# Reading the interface of a nanobody modelled on a HicA-like toxin

The starting design is a 121-residue nanobody that sits across a helix and the neighbouring strands of its target, the HicA-like toxin from Orchidvirus.

Target sequence: MANEPELVILTSSWEHRLKWEKIRSIAFAIGSDKDSGHSIYVTSHDGSDLTINVLTDLELVEKTIKYVHERRIPYQVRFKQ

Starting nanobody: EVQLVESGGGLVQPGGSLTLSCAASGSNYRIEIMAWYRQAPGKKRELVAGILSVGVPFYMDSVKGRFTISRDNAKNSVYLQMNSLRAEDTAVYYCTAVAISRVTGSSGQYWGQGTLVTVSS

Predicted starting complex, target first:
Amino acid sequence: MANEPELVILTSSWEHRLKWEKIRSIAFAIGSDKDSGHSIYVTSHDGSDLTINVLTDLELVEKTIKYVHERRIPYQVRFKQ
Amino acid sequence: EVQLVESGGGLVQPGGSLTLSCAASGSNYRIEIMAWYRQAPGKKRELVAGILSVGVPFYMDSVKGRFTISRDNAKNSVYLQMNSLRAEDTAVYYCTAVAISRVTGSSGQYWGQGTLVTVSS
Repeated sequence: MANEPELVILTSSWEHRLKWEKIRSIAFAIGSDKDSGHSIYVTSHDGSDLTINVLTDLELVEKTIKYVHERRIPYQVRFKQ
Repeated sequence: EVQLVESGGGLVQPGGSLTLSCAASGSNYRIEIMAWYRQAPGKKRELVAGILSVGVPFYMDSVKGRFTISRDNAKNSVYLQMNSLRAEDTAVYYCTAVAISRVTGSSGQYWGQGTLVTVSS
């Protein structure tokens, strides 16, 4: 994963492949109750935004934060209201 | 139910240091993300720092370089080392955790009662 040219986020419905060099920043929104899903918001250097809904898969969120952190991509983490 | 117990708050002079501790308990829960929030009088509660179950920390910008978060997974405990304290760091500090029920698989966010930190000359 860390040596890949892309960040790969594999949800139950989709595979998202994002070239590391195109990612400007990422925001992670953690669901705060059992019915709240988690979301990953990717902002690219060209100003485009991608929202990835990862349902209740917190392990995927933590793994993604770890990879983003290791790559020194700017990120923030917040809890949904 | 997850219970979180904070300790370590108190009165300290500007430039001083404090260590906050928080222990999470709940035998039917796996404790995942742990974090500290703070709330100053008249302000909304804000995230200060958090740490993943795998030990990756994240911080708000104003505390980077001054505060260090760490965790001991064997004790389900999180620690916030606060150095170079300033008057604007005065707040009630709340421990929070996201935990997964081993019974239902559901996740939820849990909060401690808060511990007061006062930075005053």

Every structure and outcome here is computed, so what is said about binding is prediction rather than measurement. Residues are numbered sequentially along each chain, with no antibody numbering scheme.

The nanobody's Ile33 and Ala35 in CDR1, with framework Tyr37, gather around the target's Phe79. CDR2 lies along the target helix from Glu62 to His69 and reaches the strand bearing Tyr75 and Val77. CDR3 makes backbone hydrogen bonds to a target loop at Ser32 and Lys34. Each round alters the best design so far, called the incumbent, and is judged against it.

## Round 1: F58R

Q: The binder's Phe58, in CDR2, rests against target Tyr75 and Val77. What happens with arginine there?

A: The variant ranks worse, and the prediction cannot place it reliably. A flexible, charged side chain is probably a poor match for this largely nonpolar patch.

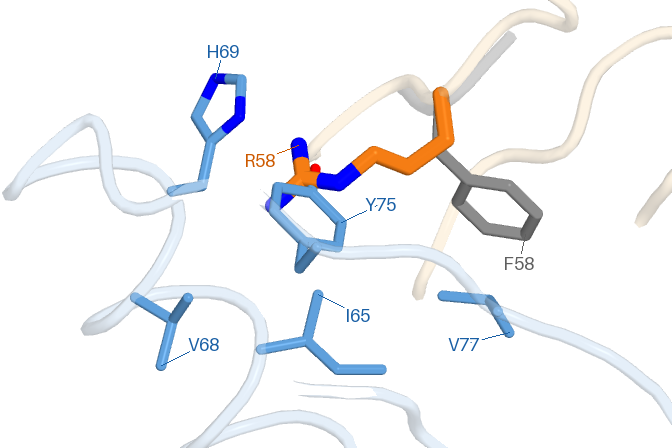
F58R laid onto the earlier design's pose near target Ile65, Tyr75 and Val77, with the old side chain gray, the new one orange and target residues blue. Each close-up shows one of several predicted models, with close polar atoms joined by dashes; the text follows the consensus of the predictions, so the two can differ.

## Round 2: I33T

Q: Ile33 in CDR1 touches the target's Ile30, Glu62 and Phe79. How does threonine compare?

A: It comes out behind in the prediction, with no dependable binding pose. Threonine keeps the branching but is smaller and more polar, so it likely covers the hydrophobic target residues less well.

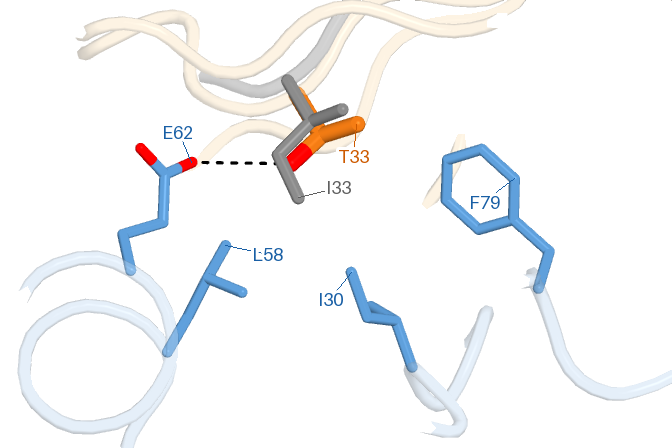
I33T beside target Ile30, Leu58, Glu62 and Phe79.

## Round 3: V98Y

Q: Val98 in CDR3 meets target Leu58. What does tyrosine do in its place?

A: The ranking is about level, so Val98 stays. Tyr98 still meets target Leu58, reaches Ile30, and hydrogen-bonds to His38 and the Gly31 backbone, while binder Ala35 loses target Phe79. That loss may offset the new contacts.

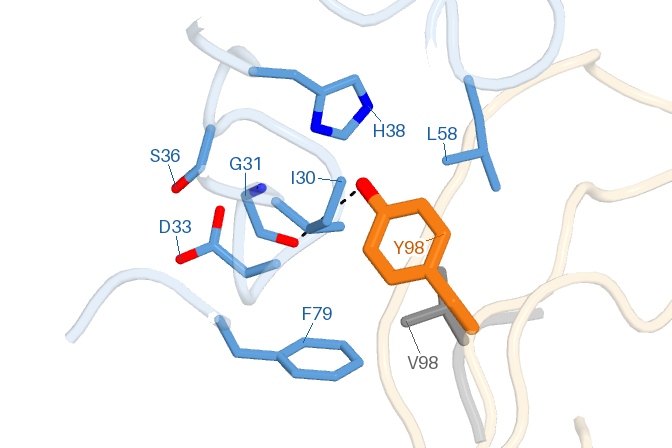
V98Y among target Ile30, Gly31, His38, Leu58 and Phe79.

## Round 4: P57Y

Q: The backbone of Pro57 in CDR2 hydrogen-bonds to target Tyr75. What follows from a substitution to tyrosine?

A: It is expected to reduce affinity, and no trustworthy pose emerges. Proline restricts backbone motion, so it may hold this stretch in the shape that the hydrogen bond needs.

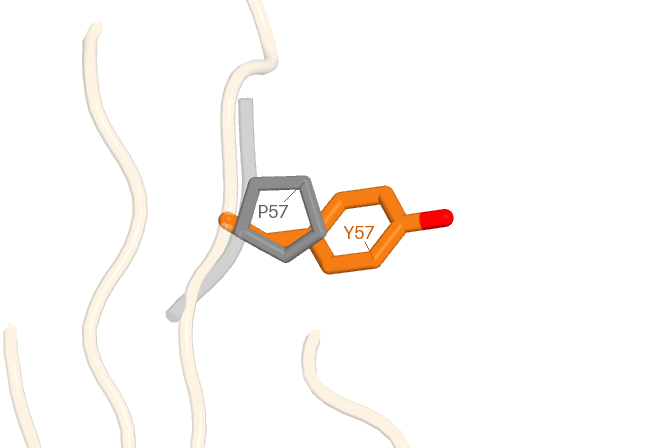
P57Y, with no target residue close enough to be drawn.

## Round 5: F58Y

Q: Binder Phe58 lies against target Tyr75 and Val77. What if its ring gains a hydroxyl?

A: The design ranks worse, and its placement becomes uncertain. The site may lack room for the hydroxyl, or a partner to compensate for burying it.

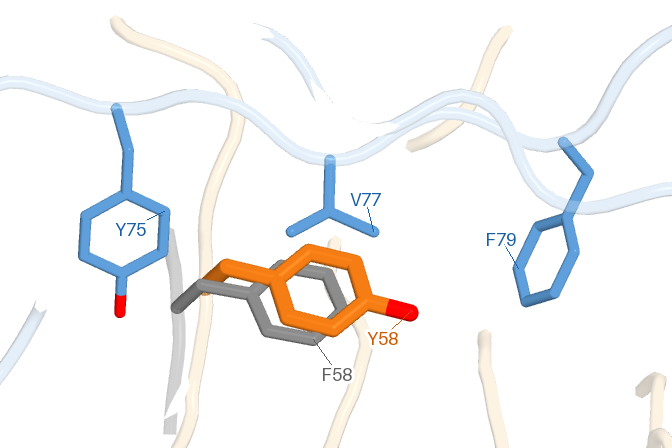
F58Y near target Tyr75, Val77 and Phe79.

## Round 6: I33L/G108R

Q: Binder Ile33 contacts target Ile30, Glu62 and Phe79, while Gly108 in CDR3 grazes target Ser32. How do leucine and arginine fare?

A: The prediction is essentially unchanged, and neither is kept. Leu33 retains target Phe79 and makes a backbone hydrogen bond to Glu62, but leaves Ile30. Arg108 only brushes target Lys34. Leucine may preserve nonpolar cover that threonine cannot, though it is not tested alone.

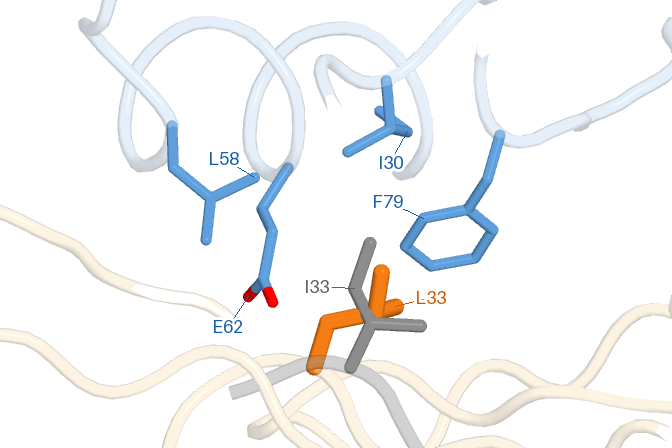
I33L beside target Ile30, Leu58, Glu62 and Phe79.

## Round 7: V98M/G108E

Q: In CDR3, Val98 touches target Leu58 and Gly108 skims target Ser32. What comes of methionine and glutamate?

A: The pair comes out ahead in the prediction and becomes the incumbent. Met98 reaches target Ile30 and Phe79, while Glu108 hovers at the edge of the target loop from Ser32 to Lys34. Binder Ile100 gains target Leu58, and binder Ala35 loses target Phe79. Either methionine's reach or glutamate's attraction to Lys34 could contribute, and this round cannot separate them.

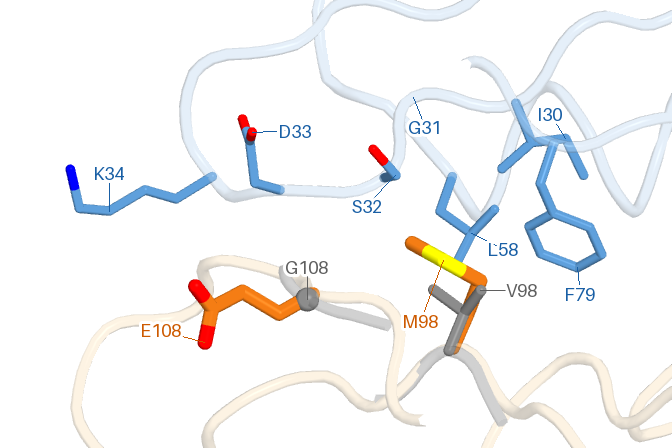
V98M/G108E with target Ile30, Ser32, Lys34, Leu58 and Phe79.

## Round 8: F58Y/S107D

Q: Binder Phe58 leans on target Tyr75 and Val77, and Ser107 in CDR3 pairs backbone to backbone with target Lys34. What do tyrosine and aspartate bring?

A: Together they rank worse, without a reliable pose. F58Y alone falls behind in round 5 and may be explanation enough, leaving the effect of Asp107 unknown.

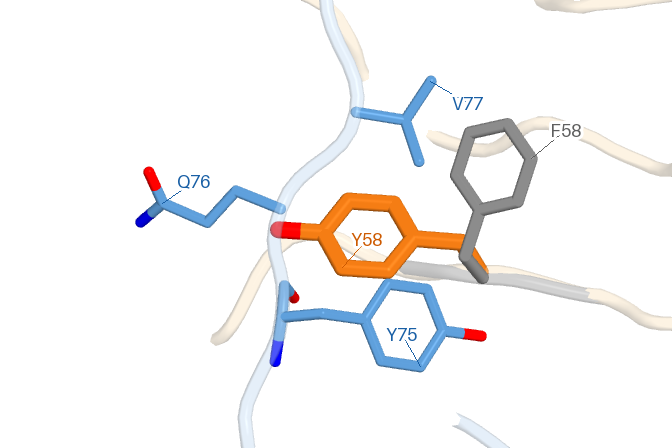
F58Y laid onto the earlier design's pose, near target Tyr75, Gln76 and Val77.

## Round 9: S53M/V54K

Q: In CDR2, Ser53 hydrogen-bonds to target Glu62 through backbone and side chain, and Val54 lightly touches target Glu62 and Lys66. How do methionine and lysine compare?

A: They are expected to reduce affinity, and the model finds no convincing placement. Binder Lys54 might be repelled by target Lys66, but neither substitution is isolated.

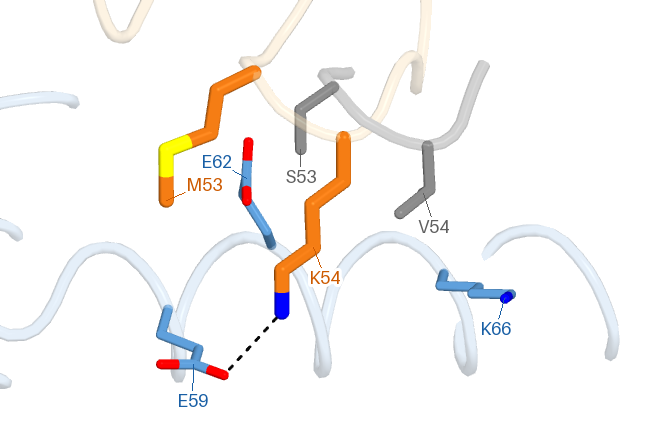
S53M/V54K beside target Glu59, Glu62 and Lys66.

## Round 10: S53N/S107Y

Q: Binder Ser53 hydrogen-bonds to target Glu62, and binder Ser107 to the backbone of target Lys34. What happens with asparagine and tyrosine?

A: The variant roughly ties with the incumbent, which stays. Asn53 has no lasting target contact. Tyr107 keeps the backbone bond and adds target Thr56 and Leu58. Binder Ala35 regains target Phe79, while binder Met98 loses target Ile30. Gains and losses may cancel, or the serine's bonds to Glu62 may be worth little.

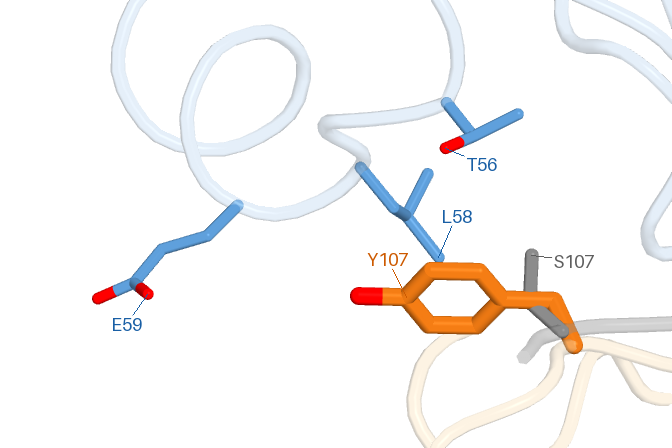
S107Y near target Thr56, Leu58 and Glu59.

## Round 11: L52T/F58M

Q: Leu52 in CDR2 sits against target Glu62 and Ile65, and binder Phe58 against target Tyr75 and Val77. What do threonine and methionine do?

A: This pair comes out behind in the prediction. The nanobody shifts, putting Thr52 on target Val77 and Met58 along Val77, Arg78 and Phe79. CDR1 gains contacts, including a salt bridge from its Arg30 to target Glu59, but binder Tyr37 and Val56 lose target Phe79 and His69, respectively. The original side chains probably seat CDR2 better between helix and strand.

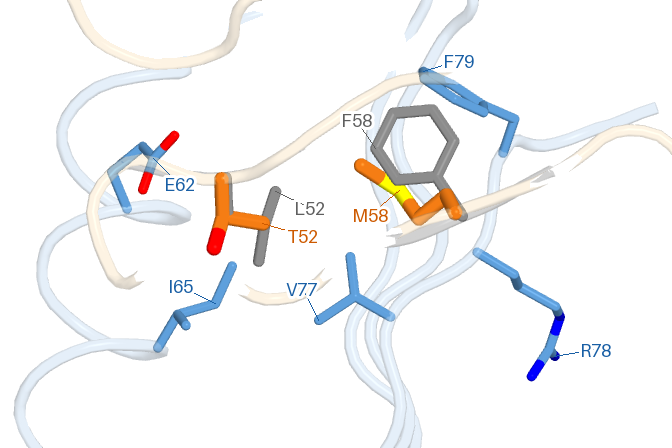
L52T/F58M with the old binder laid onto the new pose, near target Glu62, Ile65, Val77 and Phe79.

## Round 12: V56S/Q109I

Q: Val56 in CDR2 contacts target Lys66 and His69. Gln109 in CDR3 touches target Ser32 and Phe79 and shares a backbone hydrogen bond with Ser32. How do serine and isoleucine fare?

A: The ranking is worse, and the pose is unresolved. Serine may give up nonpolar cover on the helix, or branched isoleucine may disturb the backbone pairing.

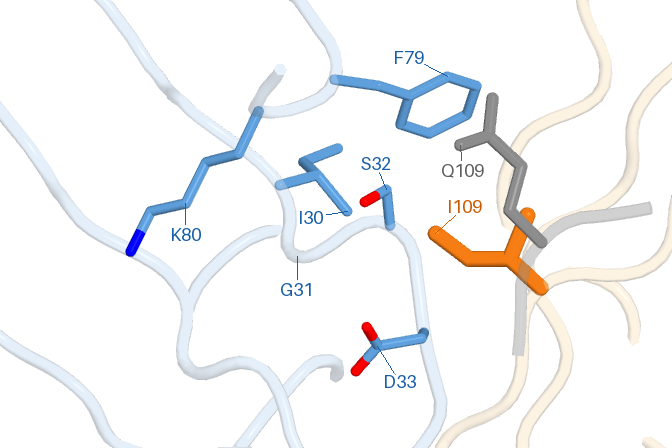
Q109I beside target Ile30, Ser32, Phe79 and Lys80.

## Round 13: S53K

Q: Binder Ser53 hydrogen-bonds to Glu62 on the target helix. What does lysine do there?

A: It ranks far better and joins the incumbent. Lys53 makes no persistent target contact, so direct contacts do not explain the gain. Elsewhere, binder Arg30 forms a salt bridge with target Glu59, binder Glu32 lies against target Glu62 and near the like-charged Glu59, and binder Ser106 leaves target Lys34. Added positive charge plausibly suits this acidic stretch of helix, something the neutral asparagine and methionine tried here cannot offer.

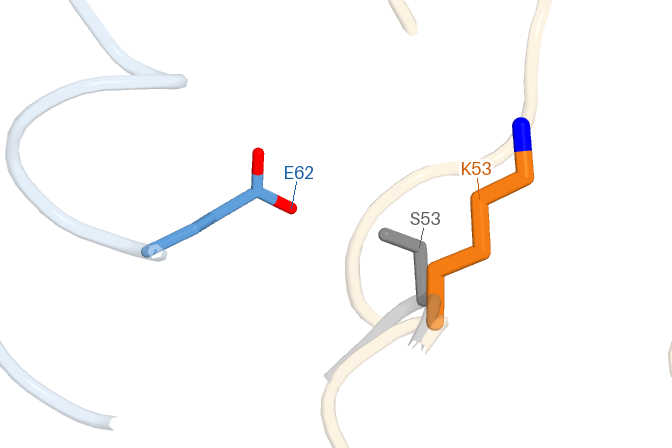
S53K with target Glu62.

## Round 14: F58M/M98Y

Q: Binder Phe58 meets target Tyr75 and Val77, while binder Met98 now touches target Ile30, Leu58 and Phe79. What follows from methionine and tyrosine in their places?

A: The variant comes out far behind in the prediction and cannot be placed with confidence. Losing the Phe58 ring is the likelier cause, since tyrosine at 98 is neutral in round 3, although that is in a different background.

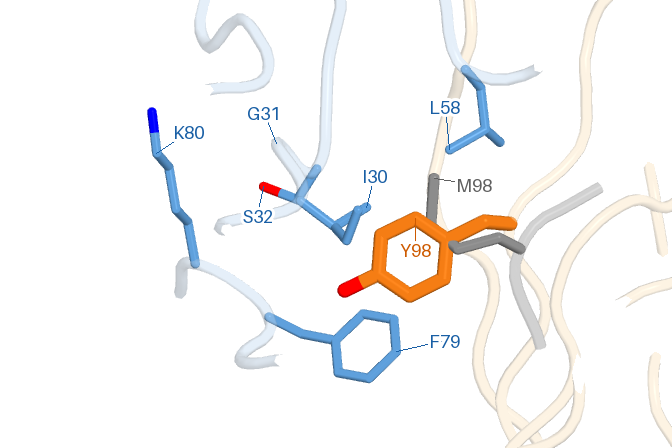
M98Y among target Ile30, Ser32, Leu58 and Phe79.

## Round 15: R30A/S107Y

Q: Arg30 in CDR1 forms a salt bridge with target Glu59, and binder Ser107 bonds to the backbone of target Lys34. How do alanine and tyrosine compare?

A: They are expected to reduce affinity. Ala30 holds no steady contact, and Tyr107 touches target Thr56 without the backbone bond. Binder Glu32 moves away from the target's glutamates, binder Ile33 gains target Phe79, and binder Met98 trades target Ile30 for Ser32. The missing salt bridge is a likely cost, though the lost backbone bond may share the blame.

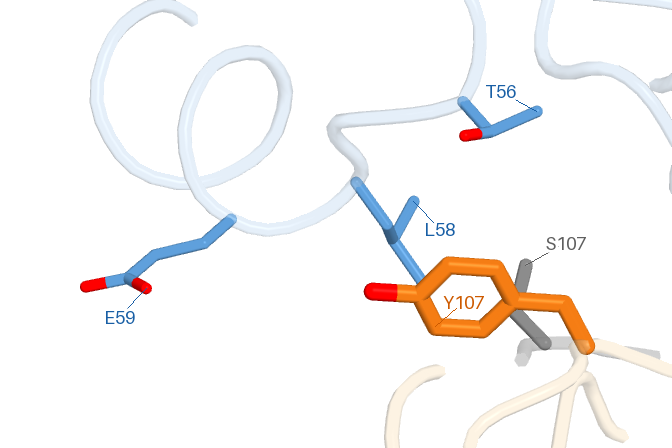
S107Y beside target Thr56, Leu58 and Glu59.

## Round 16: L52F/M98V

Q: Binder Leu52 contacts target Glu62 and Ile65, and binder Met98 contacts target Ile30, Leu58 and Phe79. What happens with phenylalanine and valine?

A: The pair is expected to enhance affinity, and both are carried forward. Phe52 keeps leucine's partners and adds target Val61 and Val77, while Val98 touches only Phe79. Binder Ile33 exchanges target Glu62 for Ile30 and Phe79, binder Val56 gains target Ile65, and binder Glu32 and Ile100 draw away from target Glu59. The ring may fill the space between helix and strand, but its share of the gain is not isolated.

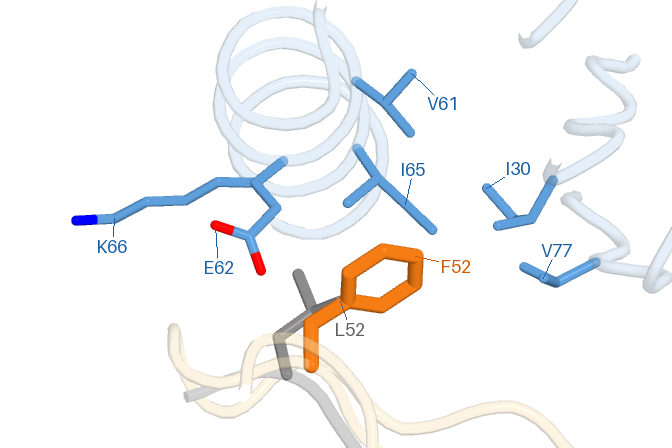
L52F among target Val61, Glu62, Ile65 and Val77.

## Round 17: E108W

Q: Glu108 in CDR3 makes only glancing contact with target Ser32, Asp33 and Lys34. What does tryptophan change?

A: The ranking hardly moves, and Glu108 stays. Trp108 lies against target Lys34, probably too peripheral a contact to add much.

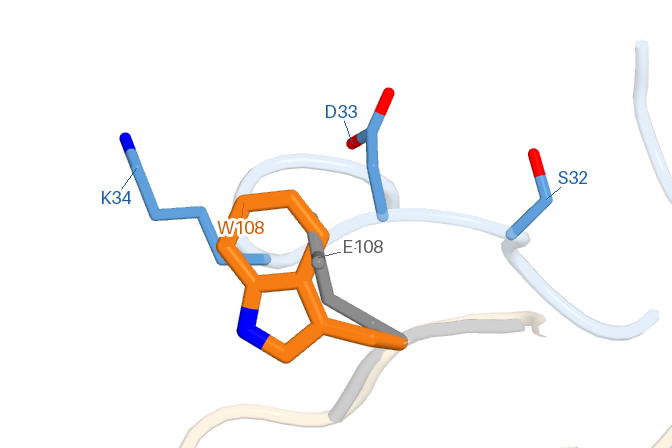
E108W beside target Ser32, Asp33 and Lys34.

## The final design

The best design is the incumbent from round 16. It carries L52F/S53K/G108E, with position 98 back at valine. It ranks far better than the start, and its interface is predicted with confidence.

Final nanobody: EVQLVESGGGLVQPGGSLTLSCAASGSNYRIEIMAWYRQAPGKKRELVAGIFKVGVPFYMDSVKGRFTISRDNAKNSVYLQMNSLRAEDTAVYYCTAVAISRVTGSSEQYWGQGTLVTVSS

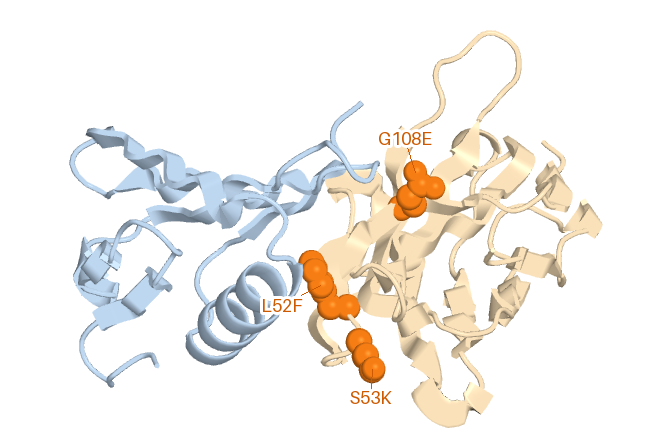
The whole final complex, with the target pale blue, the binder pale orange and the side chains that differ from the start as orange spheres.

## What this target wants from a binder

The predictions favor a hydrophobic core over the target's Ile30, Ile65, Val77 and Phe79. On the binder, that means phenylalanine at 58, a large nonpolar residue such as phenylalanine at 52, and isoleucine or leucine at 33, supported by Ala35, Tyr37, Leu47 and Val56. Valine suffices at 98.

Near the target's Glu59 and Glu62, they favor positive charge: binder Arg30 for a salt bridge, and Lys53 even without a fixed partner. Backbone hydrogen bonds from binder Pro57, Ser107 and Gln109 line the edges, while position 108 appears to accept very different side chains.

The predictions argue against replacing binder Phe58, even with tyrosine, exchanging Pro57 for tyrosine, or putting a small polar residue at 33. From paired substitutions only, they also discourage small polar residues at 52 and 56 and the removal of Arg30. Extra contacts from bulky aromatics in CDR3 bring no predicted advantage.